# Minibinder variants against Streptococcus shikimate kinase

Target, Streptococcus shikimate kinase: MNLVIIGAQASGKMTIGQEIEKMTNMTLFHNHDRIDFVRRFMEYGSISTELIRKIRMNFFEAFAQSNKPLIFTVVIDFNDSNDIDFLRQIQDIFHSFNREVLFVELETDLTERLRRNRTEHRLQCKPLKRDLEWSESDILSTMTFAQFNPEKSPEFLKYYYKINNTDLSARESAQLILQKLNDIEKM

Starting minibinder, 66 residues: NPPLSFDIAWLIRNGYLNASDAPSFKKFLEHRGIPYTDDGLDDSPSVTPEQRRVLFAFFDYILKYA

The two are predicted to dock like this:
């Protein structure tokens, strides 16, 4: 069983994925490693971005074919048809190899997202004050146009689970997700 | 220091941006209050360092890197 954690910026999706990786034999797929690898050979731009997208799809295919359980984290604006299409592409890849995916949507109150965003900047080696100012502005501005927590999940997604993690630790959220994964596998 | 702005047609012509990414980049700039034109009249030899930082932030954003 594979896992896609959907959450807005600073929702805790990466930290939850890291806790699940520690508790299981699943592999957390980090976007940074792929981006850094391509950037060693090509300037960042539309061409290198398209290459990064293709590499990401190739990794999904390799995980599906080898049956290595995947954890992936992503920001989805449910008002953006390209983001909905991306979820469909992920599920279609795994289904083509007879693998299943659980999609987990995190809901996190805005105040808590802002608090977690500041903590991440302080604890990580992201030293630039401008990066925090940009990330806070981005969190706030996306609230004016994006939909991160729709009332109804996309009907084409076979396994979908929603968690409000505002008051949950990353470990508590991970434990809920693992229980859901176990319940599905018993079916 | 000229004000930060972009000419979308110039960016495409000079290989900084694919035409397929232009609608998304326009939305990205609009949401952040950064002005742009699309007439190709820019004659700069290359992007400035500030323009490059904005382009990198855009590509991070569309890769859903957060």
């Amino acid at each position: 069983m594979n896992l896609v954690i959907i959450g807005a910026q600073a929702s805790g999706k990466m930290t939850i994925g890291q806790e699940i990786e520690k508790m299981t034999n699943m592999t957390l797929f980090h976007n940074h490693d792929r981006i850094d690898f391509v950037r060693r050979f090509m300037e960042y731009g539309s061409i290198s971005t398209e290459l990064i997208r293709k590499i990401r799809m190739n990794f999904f295919e390799a995980f599906a074919q080898s049956n290595k359980p995947l954890i992936f984290t992503v920001v989805i604006d449910f008002n953006d048809s390209n983001d909905i299409d991306f979820l469909r592409q992920i599920q279609d890849i795994f289904h083509s190899f007879n693998r299943e995916v659980l999609f987990v949507e995190l809901e996190t109150d805005l105040t808590e997202r802002l608090r977690r965003n500041r903590t991440e900047h302080r604890l990580q080696c992201k030293p630039l004050k401008r990066d925090l100012e940009w990330s806070e502005s981005d969190i706030l501005s996306t609230m004016t146009f994006a939909q991160f927590n729709p009332e109804k999940s996309p009907e084409f997604l076979k396994y979908y689970y929603k968690i409000n993690n505002t008051d949950l630790s990353a470990r508590e959220s991970a434990q809920l997700i693992l229980q859901k994964l176990n319940d599905i596998e018993k079916m | 220091n000229p004000p930060l702005s972009f000419d979308i047609a110039w960016l495409i012509r000079n290989g900084y941006l694919n035409a397929s990414d232009a609608p998304s980049f326009k939305k990205f700039l609009e949401h952040r209050g950064i002005p742009y034109t699309d007439d190709g009249l820019d004659d700069s030899p290359s992007v400035t360092p500030e323009q490059r930082r904005v382009l990198f932030a855009f590509f991070d954003y569309i890769l859903k890197y957060a």

The starting binder met the kinase mainly through its third helix and C-terminal tail. The site centred on a largely hydrophobic patch formed by target I35, Y44, T49 and I52, with charged target residues such as R39, E43 and D83 nearby. The binder's second helix reached target D138 and F145.

All structures and binding effects described here were computed, and none was measured. Each variant was compared with its parent, the best design up to that point, and mutations were carried forward only where stated. Kinase residues are marked "target"; all others belong to the binder.

## 1. L63→R/A66→G

L63, in the third helix, sat in the hydrophobic patch, its backbone hydrogen-bonded to target R56, while the terminal A66 grazed target K13 and V75. The variant was a poorer predicted binder and could not be placed reliably. A charge in the patch was a plausible cause, although the mutations were not separated.

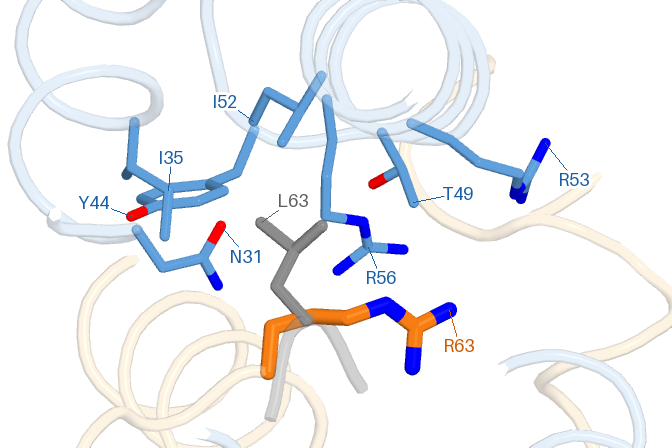
L63→R among target I35, Y44, T49 and I52, with the old side chain gray, the new one orange and target residues blue. Only one of the repeated predictions is pictured each time, with dashes for its possible hydrogen bonds; the description keeps to bonds found in a majority of the models.

## 2. D21→Y/L63→H

D21, in the second helix, hydrogen-bonded to target S46, and L63 occupied the patch. Predicted affinity was lower, and no dependable binding mode emerged. Histidine may have been too polar for the patch, but the tyrosine could also have contributed.

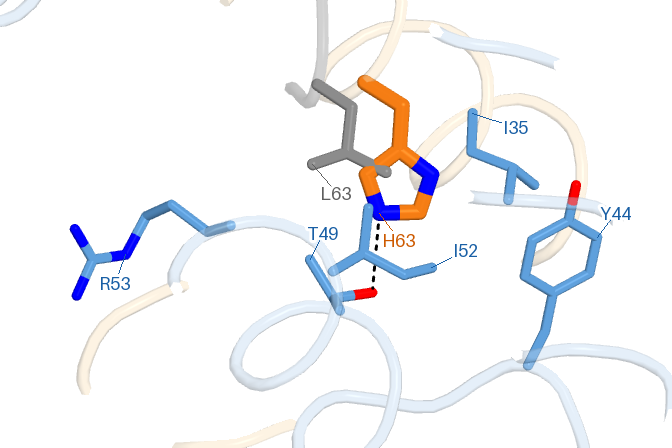
L63→H beside target I35, Y44, T49 and I52.

## 3. I62→F/K64→I

I62, in the third helix, rested on target T49. In the tail, K64 contacted target V75 and formed a salt bridge with target D83. Predicted binding was essentially unchanged. F62 only brushed target R53, whereas I64 lay against target H32 and I35 and made a backbone hydrogen bond to target N31. These contacts, with a new backbone bond between Y65 and target V75, may have offset the losses.

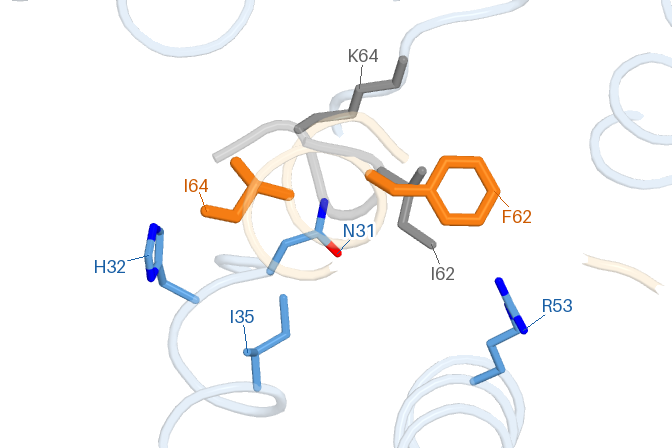
K64→I and I62→F near target N31, H32, I35 and R53, with the old binder superposed on the new pose.

## 4. I62→Q/Y65→S

I62 touched target T49, and the tail residue Y65 lay against target H32 and hydrogen-bonded to it. The calculation rated the variant about level with the parent. Both new side chains made only marginal contact, and D60 lost its hydrogen bond to target Y44. A new backbone bond between K64 and target V75 possibly compensated.

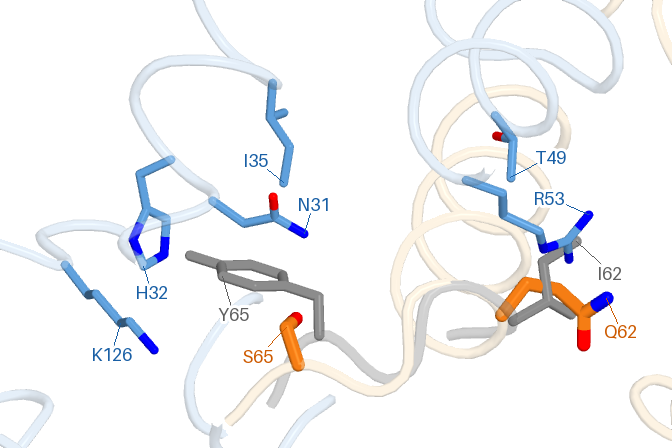
Y65→S and I62→Q near target H32, I35, T49 and R53.

## 5. D21→S/I62→L

These mutations replaced the aspartate bonded to target S46 and the isoleucine on target T49. Predicted affinity stayed about the same. S21 scarcely reached target S46, while L62 kept the contact with target T49. Backbone hydrogen bonds formed from L62 to target R53 and from K64 to target V75. The D21 bond appeared dispensable in this setting.

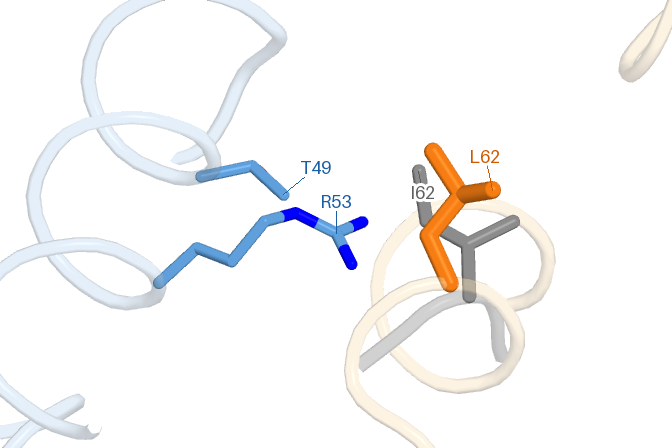
I62→L beside target T49 and R53.

## 6. H31→L/L63→Y

H31, in the second helix, leaned on target F145, and L63 filled the hydrophobic patch. The pair was disfavored by the calculation, which found no trustworthy pose. Burying the tyrosine hydroxyl may have been costly, though an effect of L31 could not be excluded.

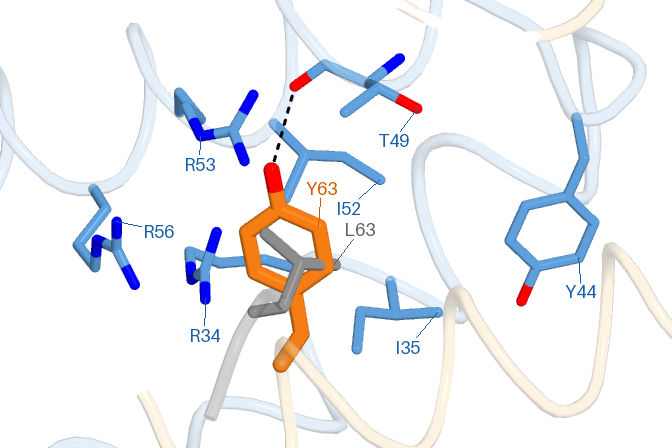
L63→Y among target I35, Y44, T49, I52 and R56.

## 7. D21→M/L63→F

In the parent, D21 bonded to target S46 and L63 nestled in the patch. Together the mutations were predicted to diminish binding. With the binder's position uncertain, no contacts could show which was responsible.

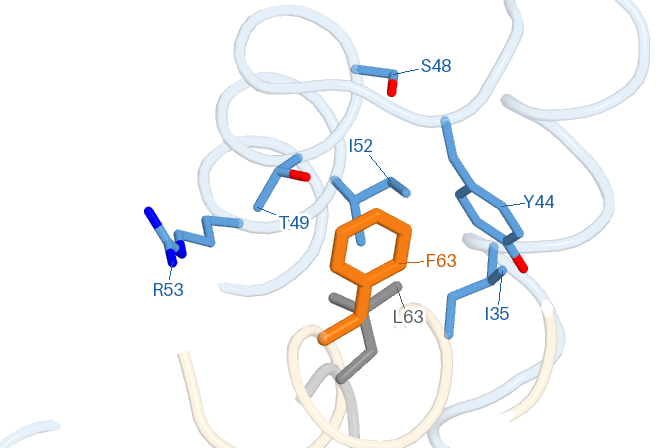
L63→F near target I35, Y44, S48, T49 and I52.

## 8. F56→L/Y61→R

In the third helix, F56 lay against target R39 and Y44, and Y61 skimmed target D138, T142 and F145. The modelled interface was about as good as before. L56 retained target Y44, R61 grazed target V75, and binder R53 exchanged its proximity to target R130 for a salt bridge with target D131. D21, however, approached the like-charged target E50. An aromatic ring seemed unnecessary at position 56.

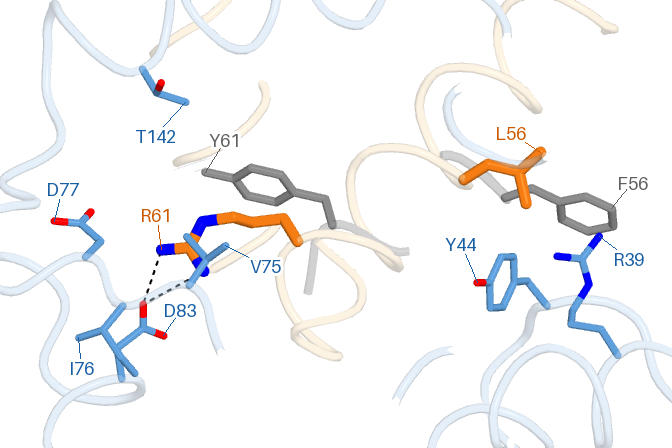
Y61→R and F56→L near target R39, Y44, V75 and D77.

## 9. L63→Y

Only the leucine contacting target I35, Y44, T49 and I52 was changed. Predicted affinity was lower, and the complex had no reliable geometry. Tyrosine was thus sufficient for the decline, perhaps because its hydroxyl suited the nonpolar surroundings badly.

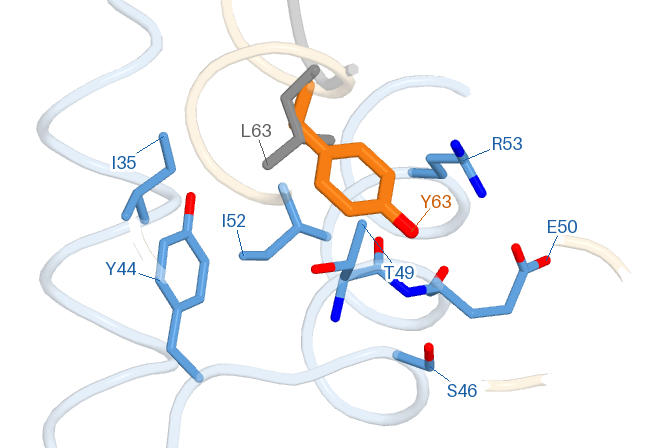
L63→Y near target I35, Y44, T49 and I52, with the variant superposed on the parent's pose.

## 10. L63→F

The same leucine in the patch became phenylalanine. This variant was a comparable predicted binder to its parent. F63 kept the patch contacts, reached target R53 and made a backbone hydrogen bond to target N31. The patch apparently accepted a ring, implicating tyrosine's hydroxyl in variant 9, and D21→M, alone or in combination, in variant 7.

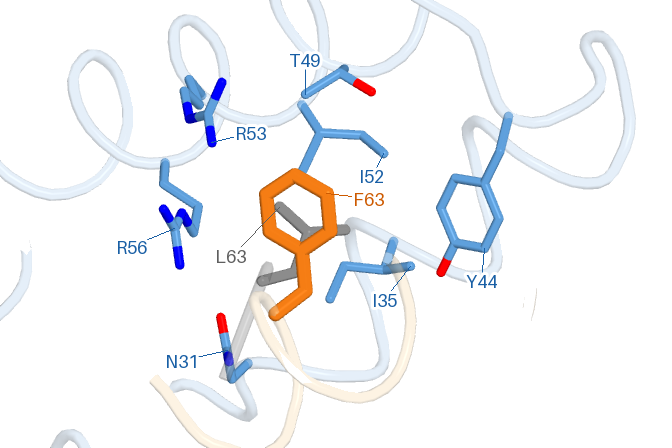
L63→F among target N31, I35, Y44, T49, I52 and R53.

## 11. R32→L/R52→N

R32, in the second helix, formed a salt bridge with target D138, as did R52, in the third, with target E43. The modelled interface deteriorated, leaving no well-defined pose. One or both charge pairs probably helped to orient the binder.

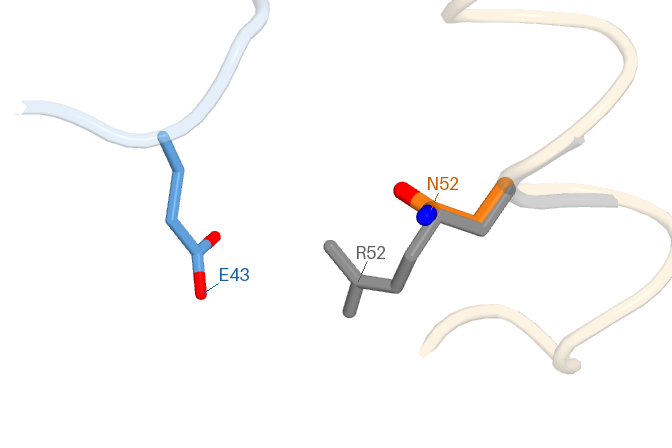
R52→N beside target E43, with the variant superposed on the parent's pose.

## 12. F56→D/K64→G

F56 rested on target R39 and Y44, while K64 touched target V75 and paired with target D83. The variant was a far better predicted binder and became the parent. D56 formed a salt bridge with target R39 while still contacting target Y44, and the G64 backbone hydrogen-bonded to target N31. R52 gained a hydrogen bond to the backbone of target Y44, and Y61 another to target D77.

Aspartate probably complemented the arginine better than phenylalanine had, and glycine, which permits unusual backbone angles, may have let the tail settle. Neither contribution was isolated.

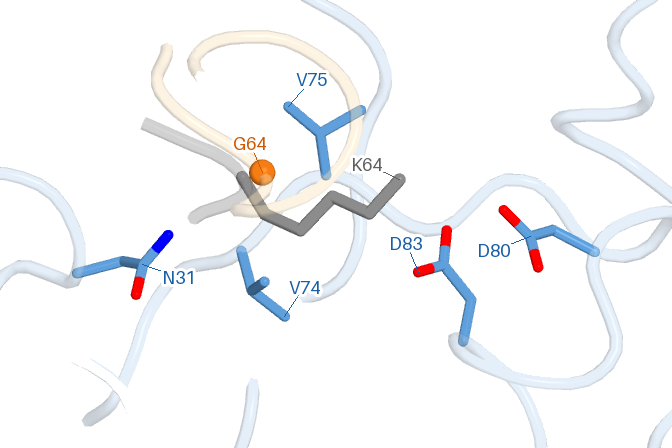
K64→G near target N31, V74, V75 and D83.

## 13. N18→Y/G64→V

The loop residue N18 lay against target S46 and hydrogen-bonded to its backbone, and G64 bonded to target N31. Predicted affinity was far lower, with no credible placement of the binder. Tyrosine may have disrupted the loop contact, or branched valine may have restricted the tail.

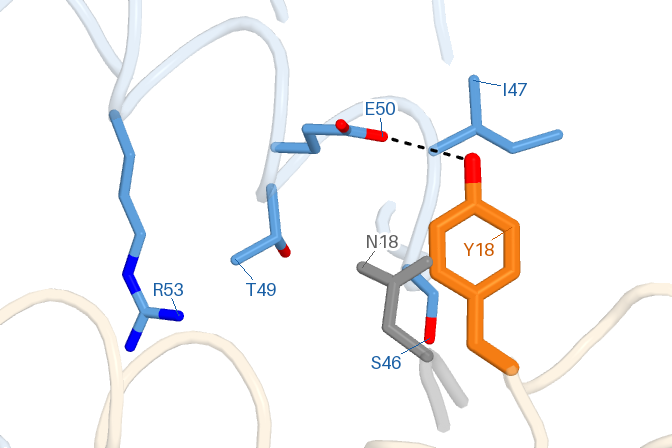
N18→Y near target S46, I47, T49 and E50.

## 14. K27→R/H31→N

In the second helix, K27 had no persistent partner and H31 touched target F145. The calculation showed no clear preference. R27 only approached target D77, N79 and D80. N31 still met target F145, although Y61 no longer did, suggesting that histidine was not essential at position 31.

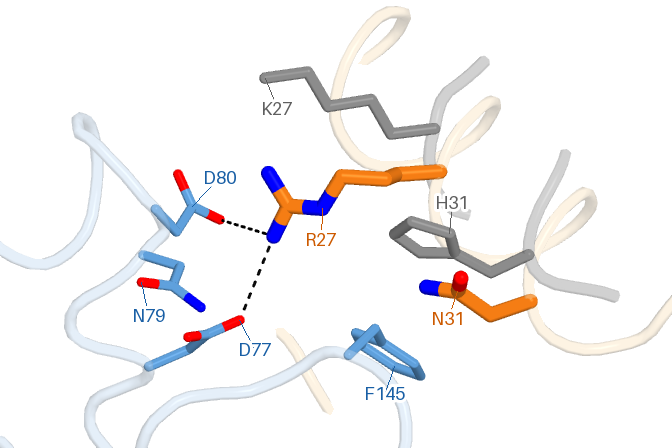
H31→N and K27→R near target D77, N79, D80 and F145.

## 15. G15→K/S24→R

G15, in a loop, hydrogen-bonded through its backbone to target S46, and S24, in the second helix, bonded to target N82. The pair was predicted to boost binding and was carried forward. R24 formed salt bridges with target D80 and D83, while K15 preserved the backbone bonds. F28 also gained contact with target F145, and F59 with target G45, as Y61 left target T142 and L63 left target R53. Matching the acidic residues was a likely benefit, but R24 was not tested alone.

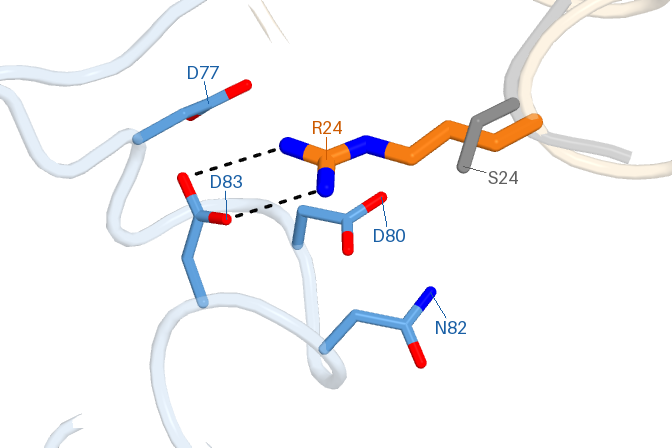
S24→R near target D77, D80, N82 and D83.

## 16. A66→G

The terminal alanine lightly touched target Q9, K13 and V75. Its replacement was favored by the calculation, and this variant became the parent. G66 made similarly faint contacts, now including target A10, which did not explain the gain. The result pointed further to L63→R as the liability in variant 1, albeit on a different parent.

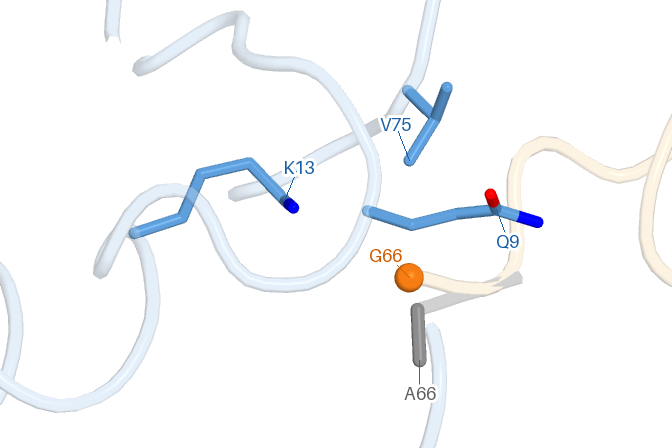
A66→G near target Q9, K13 and V75.

## 17. R52→K/Y61→F

R52 paired with target E43 and bonded to the backbone of target Y44. Y61 lay against target D77 and F145, hydrogen-bonding to the former. The variant was a far poorer predicted binder. K52 kept the salt bridge but lost the hydrogen bond and sat near the positive target R39, while D56 neared the negative target E43. F61 spread onto target T142, A146 and F148 but lacked the hydroxyl for bonding to target D77. Lost hydrogen bonds and charge repulsion probably outweighed the broader packing.

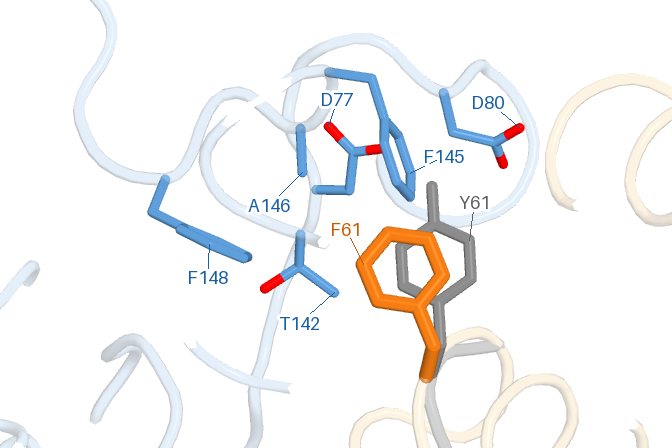
Y61→F among target D77, T142, F145, A146 and F148.

## Final design

The best design was variant 16, a far better predicted binder than the start, carrying G15→K/S24→R/F56→D/K64→G/A66→G.

Final sequence: NPPLSFDIAWLIRNKYLNASDAPRFKKFLEHRGIPYTDDGLDDSPSVTPEQRRVLDAFFDYILGYG

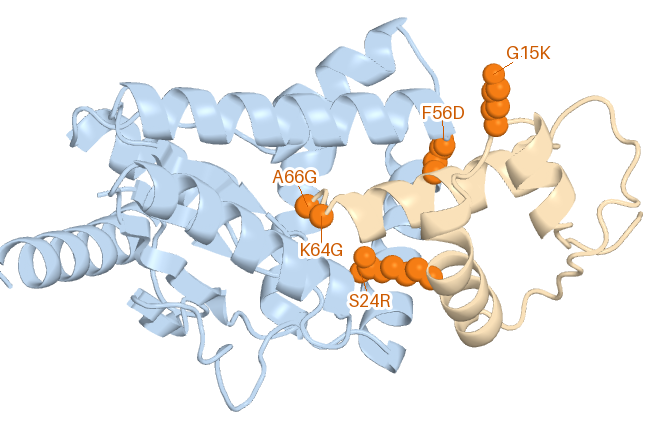
The final complex, with the target pale blue, the binder pale orange and side chains that differ from the start as orange spheres.

## What the predictions favored

The predictions favored a nonpolar centre, with F59 against target Y44 and T49 and leucine at position 63, where phenylalanine was also tolerated. Around it they favored complementary charges: R24 for target D80 and D83, R32 for target D138, R52 for target E43 and D56 for target R39. The preferred design also had hydrogen bonds from N18 to target S46 and from Y61 to target D77, with glycines at positions 64 and 66. Most of these preferences rested on paired mutations.

Position 62 accepted varied side chains. The calculations argued against arginine, histidine or tyrosine at position 63, removing the charges at 32 and 52 together, and enlarging 18 and 64 together. Even the conservative pair R52→K/Y61→F was strongly disfavored, suggesting that these positions needed their hydrogen-bonding groups as well as their charge and shape.